User: I have a nanobody designed against a CASTOR ACT domain-containing protein from Intestinibaculum porci.

Target, possibly one domain of the protein: MNINLIPDLMSVSTIADPSEVDFSQPYTFLSVSKENMTLICPMDYTPEHTILREDGWKGFKFADTLYTCNAGALSTISSVLDEAGIPIIMTSDVNMDYIFLKEEHFTKALYTLEQNGCKITNEMGDTTA

Starting nanobody: QVQLVESGGGLVQAGGSLRLSCAASGATSSIRSVTWFRQAPGKEREFVAAVILRLGDTTYLPSVKGRFTISRDNAKNTVYLQMSSLKPEDTAVYYCGGSKLFVALDPDGIDYWGQGTQVTVSS

This is the structural model for those sequences.
């Protein structure tokens, strides 16, 4: 199963005013509840005014599979990372699932996923680091 | 064929420093990560530090974190292990391993091994 790395270092923040969010940017996720408005986006595009802000998140994306042949992909990945003691945030769009985790867990997460049969690619990142 | 060669080992007093090198040659484009291991007499190979070559991300054995630094020079196909504040328990043969995996944290993930270099820390 293929997992792609999101090249940007991400921020997870609580905000009060969604008008400050640049929704034209890729990898921008907003969750709105009665209690909170939570934004996940690249650090460079995080609004100036946040209630809480936590930087240093790494992102993984993979194709969403709704049914039996690939239905286990998100369940397997989340279970494997949980067993390794790695906290995650999960979200989805219509075609992709996303997992975010703190950069301190990044190397352990990569190895854990590869040992469990995942193929990890950096096709969206800078290849000249 | 990939060849890894370690260098920089030797005898050092406790509290001293050494810099190990792992120079890669041959078909090195297949190597995606480099990991240092060490093996003391009568013990199994122990993970020390790893670096993801394309990303630069690193991880360390907890007992060496803050004392050892792994780094890369991709232009020279060389990975370094800077060891500082050395202790007698750091005495071991140090091996570098190259992996086709994004990162390898145990010996089973290593595709290419160096010959090893002896580090001896006297009290």
């Amino acid at each position: 199963m293929n997992i792609n790395l999101i090249p940007d270092l991400m921020s997870v923040s609580t905000i009060a005013d969604p008008s400050e969010v640049d929704f034209s940017q890729p990898y921008t996720f907003l969750s709105v509840s009665k209690e909170n408005m939570t934004l996940i986006c690249p650090m460079d595009y995080t609004p100036e005014h946040t209630i809480l802000r936590e930087d240093g998140w790494k992102g993984f994306k993979f194709a969403d599979t709704l049914y039996t042949c690939n239905a286990g992909a998100l369940s397997t990945i989340s279970s494997v990372l949980d067993e390794a003691g790695i906290p995650i945030i999960m979200t989805s769009d219509v075609n992709m699932d996303y997992i975010f985790l703190k950069e301190e867990h990044f190397t352990k997460a990569l190895y854990t996923l590869e040992q469990n049969g995942c193929k990890i690619t950096n096709e969206m990142g800078d290849t000249t680091a | 064929q990939v060849q890894l060669v370690e260098s920089g080992g030797g005898l050092v007093q406790a509290g001293g420093s050494l810099r190990l090198s792992c120079a890669a040659s041959g078909a090195t484009s297949s190597i995606r990560s480099v990991t240092w291991f060490r093996q003391a007499p009568g013990k199994e190979r122990e993970f020390v530090a790893a670096v993801i070559l394309r990303l630069g991300d690193t991880t360390y054995l907890p007992s060496v974190k803050g004392r050892f630094t792994i780094s890369r020079d991709n232009a020279k196909n060389t990975v370094y292990l800077q060891m500082s504040s050395l202790k007698p328990e750091d005495t071991a043969v140090y091996y570098c391993g190259g992996s086709k995996l994004f990162v390898a944290l145990d010996p089973d993930g290593i595709d290419y091994w160096g010959q090893g270099t002896q580090v001896t820390v006297s009290s």

How does it sit?

Model: It lies along the target's helix around Phe106 to Glu114 and reaches nearby strand and loop residues. The binder's CDR2 meets Lys58, Phe106 and Thr107, while CDR3 covers Leu110, Tyr111, Glu114 and a patch around Leu5 and Ile120. Arg32 in CDR1 hydrogen-bonds to the target's Ile120 backbone. Numbering is sequential along each chain, not an antibody scheme. All structures and outcomes here are computed, not measured.

User: The binder's Leu105 rests against the target's Tyr111. Can I order Leu105 to Ile without worrying about losing binding?

Model: No, predicted binding drops, and the mutant has no reliable placement. Isoleucine branches closer to the backbone, which may spoil the fit against the ring. The starting design remains the reference.

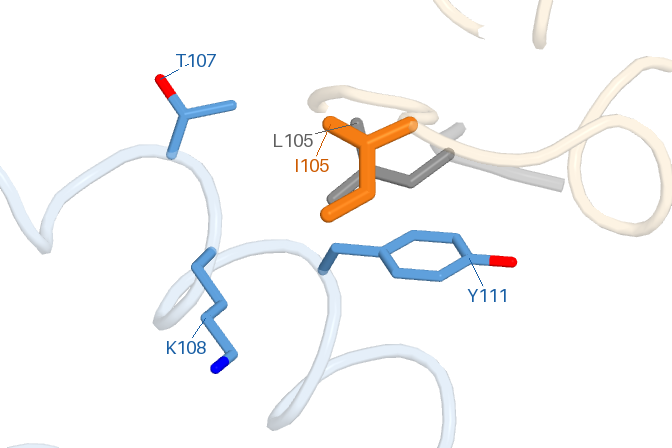
Leu105 to Ile near Thr107, Lys108 and Tyr111, with the old side chain gray, the new one orange and target residues blue. The close-ups each come from a single predicted structure, whose polar contacts are dashed; the text counts only contacts that most of the models share.

User: The binder's Phe102 touches the target's Leu5, Ile120, Thr121 and Asn122, and its backbone hydrogen-bonds to Glu114. Does Phe102 to Ala weaken the interaction?

Model: Yes, greatly, in the prediction, and the docking becomes uncertain. A methyl group probably cannot fill the space the ring occupies.

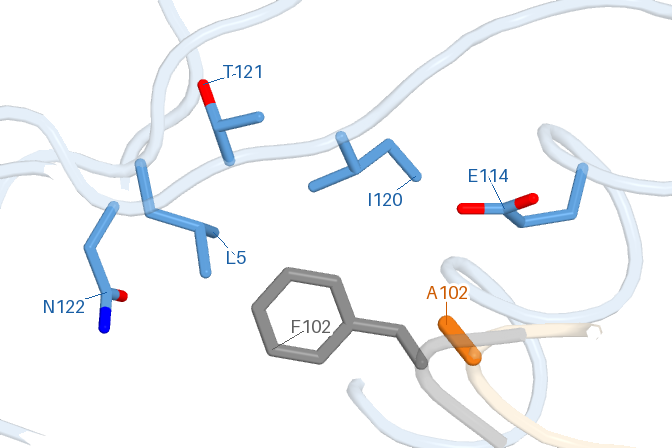
Phe102 to Ala near the target's Leu5, Glu114, Ile120 and Asn122.

User: Arg54 in CDR2 only grazes the target's Asn122. Is Arg54 to Ser harmful or helpful?

Model: Helpful, the prediction suggests. Serine also just brushes Asn122, so contacts don't explain the gain. This mutant becomes the reference.

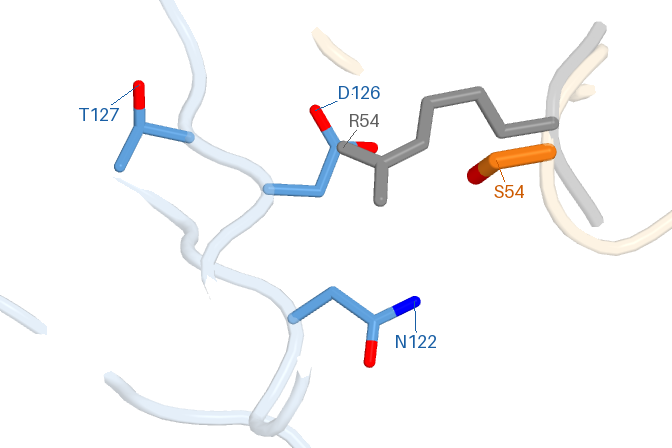
Arg54 to Ser near the target's Asn122, Asp126 and Thr127.

User: Back to the binder's Leu105, against Tyr111. Weaker or stronger with Leu105 to Phe?

Model: Much weaker, as modelled, with no dependable arrangement. Aromatic rings can stack, but this site may lack room for another.

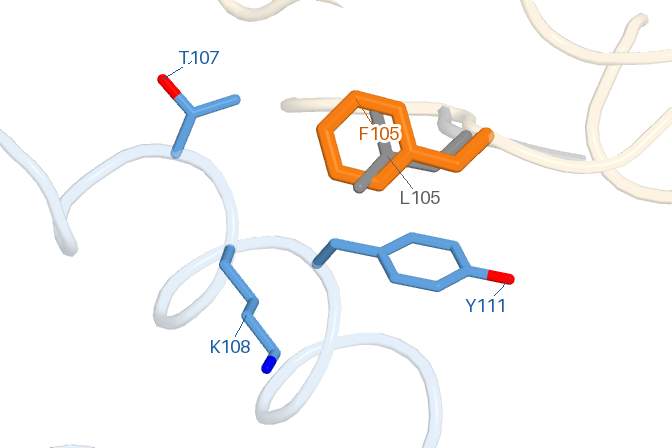
Leu105 to Phe, laid onto the earlier design's pose, near the target's Thr107, Lys108 and Tyr111.

User: At that same Tyr111 contact, can I order Leu105 to Met without losing binding?

Model: No, binding is expected to fall. Methionine still touches Tyr111, and the binder's Ile52 and Thr58 gain contact with the target's Thr107. Leucine's shape may simply fit better than a flexible chain, and it stays.

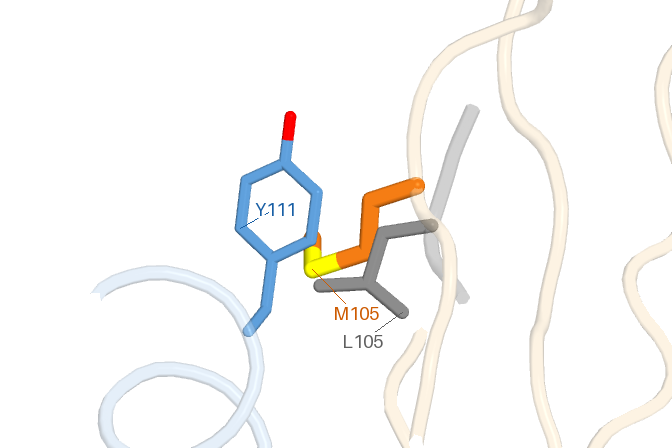
Leu105 to Met beside the target's Tyr111.

User: The binder's Asp57 forms a salt bridge with the target's Lys58 and leans on Phe106. Does Asp57 to Leu weaken the interaction?

Model: Yes, the modelled interaction weakens sharply, and the placement is unreliable. Leucine cannot pair with lysine's charge, which likely outweighs any nonpolar contact it offers Phe106.

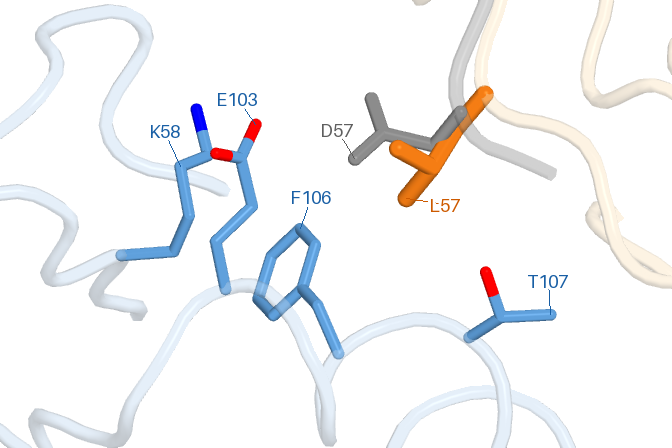
Asp57 to Leu near the target's Lys58, Glu103, Phe106 and Thr107.

User: The binder's Ile52 skims the target's Phe106, Thr107 and Leu110. Is Ile52 to Arg harmful or helpful?

Model: Very harmful, by prediction, with no settled binding mode. A long, charged side chain probably suits this largely nonpolar spot poorly.

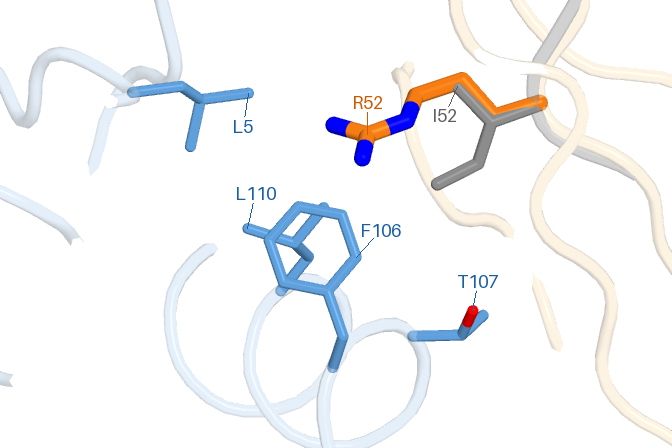
Ile52 to Arg, laid onto the earlier design's pose, near the target's Leu5, Phe106, Thr107 and Leu110.

User: The binder's Leu101 lies against the target's Glu114. Weaker or stronger with Leu101 to Gln?

Model: Stronger, as computed. Glutamine keeps that contact. Elsewhere, the binder's Thr58 gains a backbone hydrogen bond to Thr107, while its Asp106 loses packing against Tyr111. A polar amide plausibly suits a charged neighbor better than leucine does. This is the new reference.

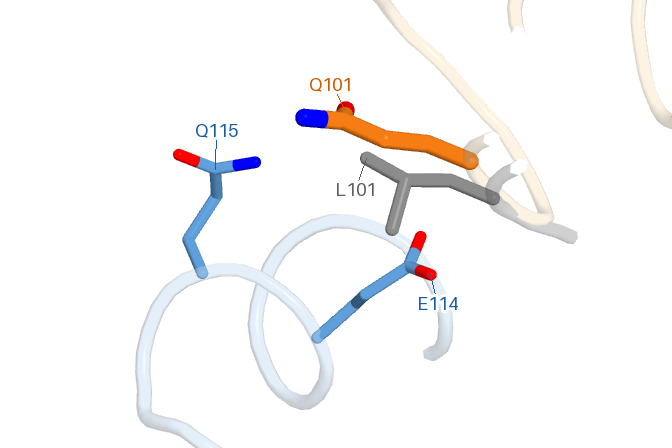
Leu101 to Gln near the target's Glu114 and Gln115.

User: The binder's Leu55 now touches the target's Leu5 and Phe106. Can I order Leu55 to Ile without risking binding?

Model: Yes, predicted binding improves, and the change joins the reference. Isoleucine contacts the target's Asn122 instead in this model. Its different branching may sit better, though the contacts give no clear reason.

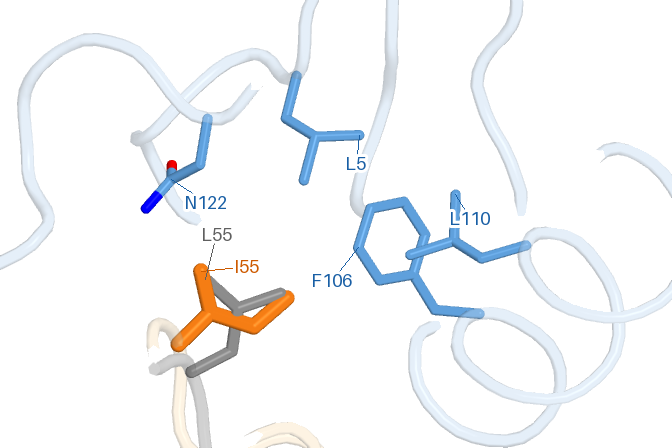
Leu55 to Ile near the target's Leu5, Phe106, Leu110 and Asn122.

User: The binder's Gln101 sits against Glu114. Does Gln101 to Asn weaken the interaction?

Model: No, the predicted interaction is essentially unaffected. Asparagine also reaches Glu114, suggesting that polarity matters more than exact length. The reference keeps glutamine.

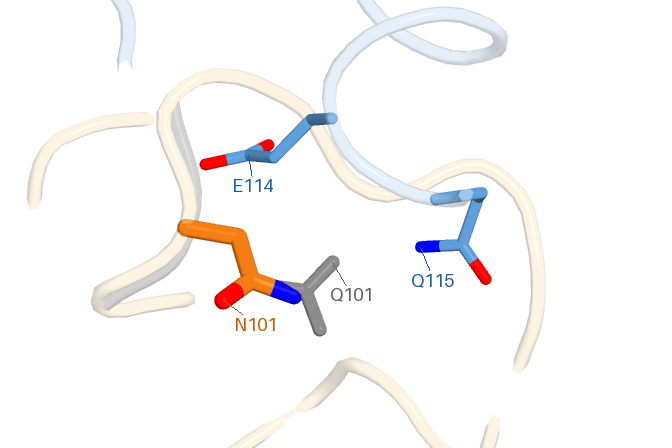
Gln101 to Asn near the target's Glu114 and Gln115.

User: The binder's Val103 nestles against the target's Thr107, Leu110 and Tyr111, with a backbone hydrogen bond to Glu114. Is Val103 to Gly harmful or helpful?

Model: Severely harmful, the model suggests, and no convincing complex emerges. Glycine probably leaves a gap against the helix and loosens the loop.

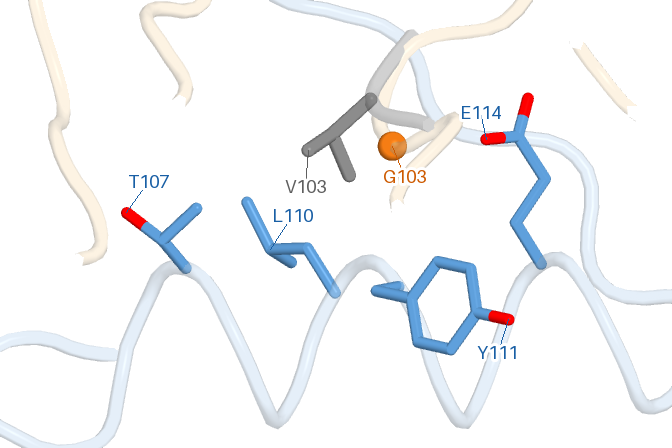
Val103 to Gly, laid onto the earlier design's pose, near the target's Thr107, Leu110, Tyr111 and Glu114.

User: The binder's Thr59 touches the target's Thr107. Weaker or stronger with Thr59 to Asp?

Model: Stronger, in the prediction, so it enters the reference. Aspartate keeps the Thr107 contact, while the binder's Asp57 slips off Phe106. The target's nearby Lys108 might favor a negative charge, but no salt bridge to it appears.

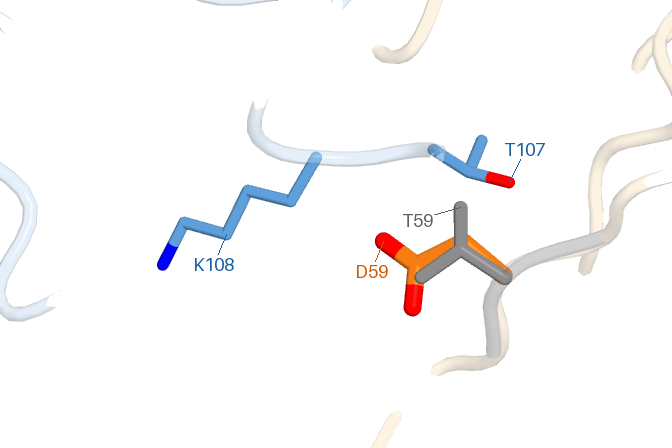
Thr59 to Asp near the target's Thr107 and Lys108.

User: The binder's Phe102 now meets Leu5, Leu110 and Ile120, its backbone still bonded to Glu114. Can I order Phe102 to Pro without worry?

Model: No, predicted binding plunges, and the docking is uncertain. Proline lacks both the aromatic ring and a backbone NH to donate, and it may distort the loop.

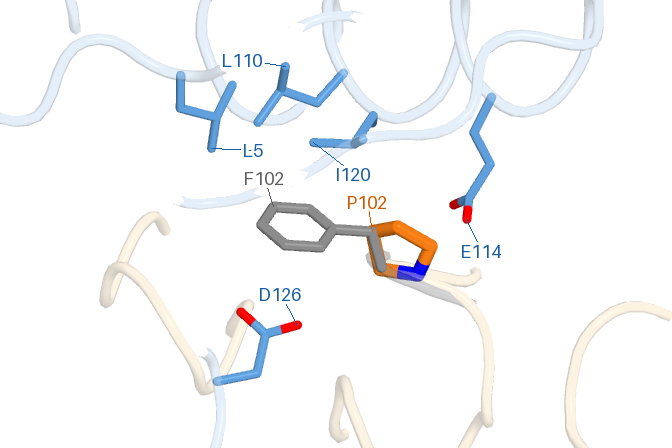
Phe102 to Pro, laid onto the earlier design's pose, near the target's Leu5, Leu110, Glu114 and Ile120.

User: The binder's Ile52 lightly touches Thr107 and Leu110. Does Ile52 to His weaken the interaction?

Model: Yes, markedly, as computed, leaving no trustworthy placement. Together with arginine, this suggests that larger, more polar side chains fit badly here, despite isoleucine's slight contact.

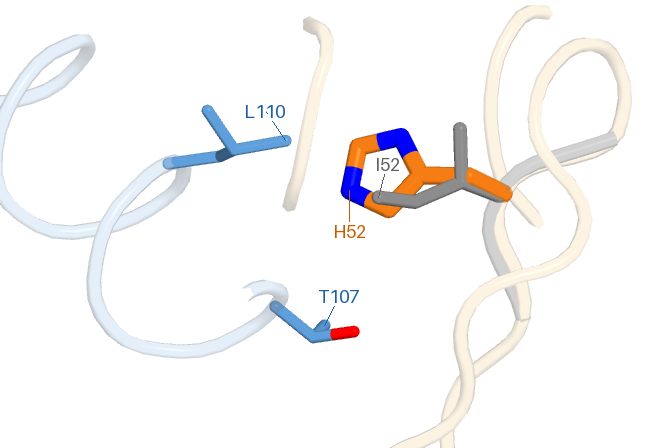
Ile52 to His, laid onto the earlier design's pose, near the target's Thr107 and Leu110.

User: Again at Phe102, against Leu5, Leu110 and Ile120, is Phe102 to Leu harmful or helpful?

Model: Very harmful, according to the prediction. Leucine keeps Leu110, Ile120 and the backbone bond to Glu114, but misses Leu5. The binder's Val103 loses its own bond to Glu114, although Asp57 regains Phe106. Being hydrophobic seems insufficient without the ring's reach and shape.

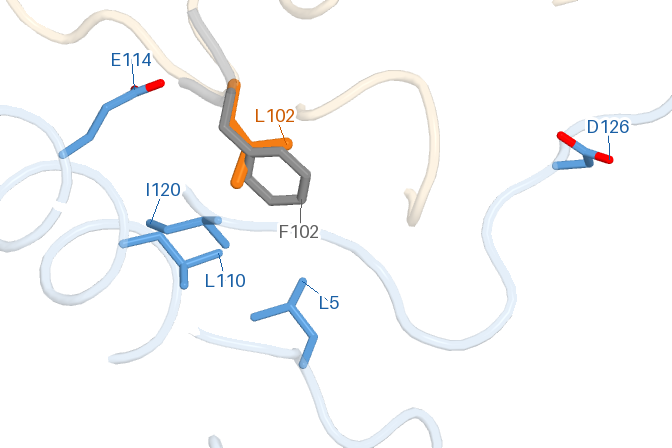
Phe102 to Leu near the target's Leu5, Leu110, Glu114 and Ile120.

User: The binder's Leu105 still rests on Tyr111. Weaker or stronger with Leu105 to Arg?

Model: Far weaker, as modelled, without a reliable docking. Arginine puts a positive charge near the target's Lys108, but uncharged replacements also lose ground, so shape probably matters too.

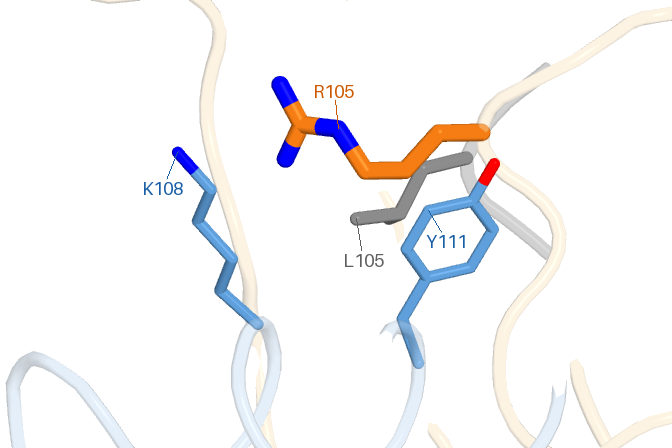
Leu105 to Arg, laid onto the earlier design's pose, near the target's Lys108 and Tyr111.

User: Which design comes out best?

Model: The one carrying Arg54 to Ser, Leu55 to Ile, Thr59 to Asp and Leu101 to Gln. Its predicted binding is far better than the start's, and its interface is confidently modelled. Here the binder's Ile55 lies against Leu5 and Phe106, so its shift toward Asn122 does not persist.

Final nanobody: QVQLVESGGGLVQAGGSLRLSCAASGATSSIRSVTWFRQAPGKEREFVAAVILSIGDTDYLPSVKGRFTISRDNAKNTVYLQMSSLKPEDTAVYYCGGSKQFVALDPDGIDYWGQGTQVTVSS

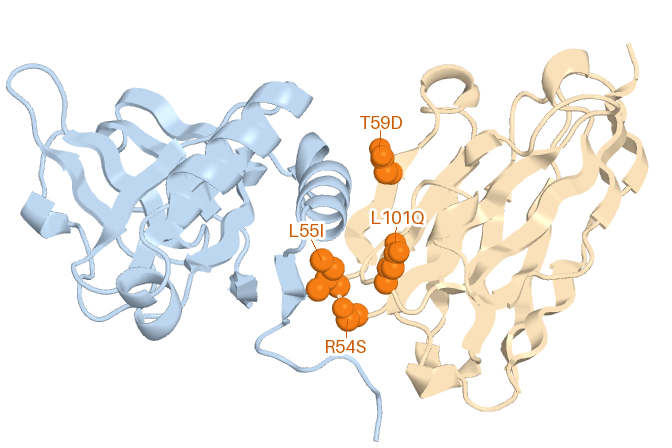
The whole final complex, with the target pale blue, the binder pale orange and side chains that differ from the start as orange spheres.

User: What does this target want from a binder?

Model: The predictions favor a closely fitted, nonpolar CDR3 core: Phe102 against the target's Leu5, Leu110 and Ile120, Val103 against Leu110 and Tyr111, and Leu105 on Tyr111. Backbone bonds from binder positions 102 and 103 to Glu114 support it.

Around that core, they favor Asp57 paired with the target's Lys58, isoleucine at binder positions 52 and 55, serine at 54, aspartate at 59 and an amide at 101. The binder's Arg32 bonds to Ile120 and Asp126, and its Asp106 to Tyr111, though neither is tested by a mutant.

They argue against shrinking binder residues 102 or 103, putting large polar groups at 52, removing the charge at 57, or replacing Leu105, even with a similar hydrophobic residue.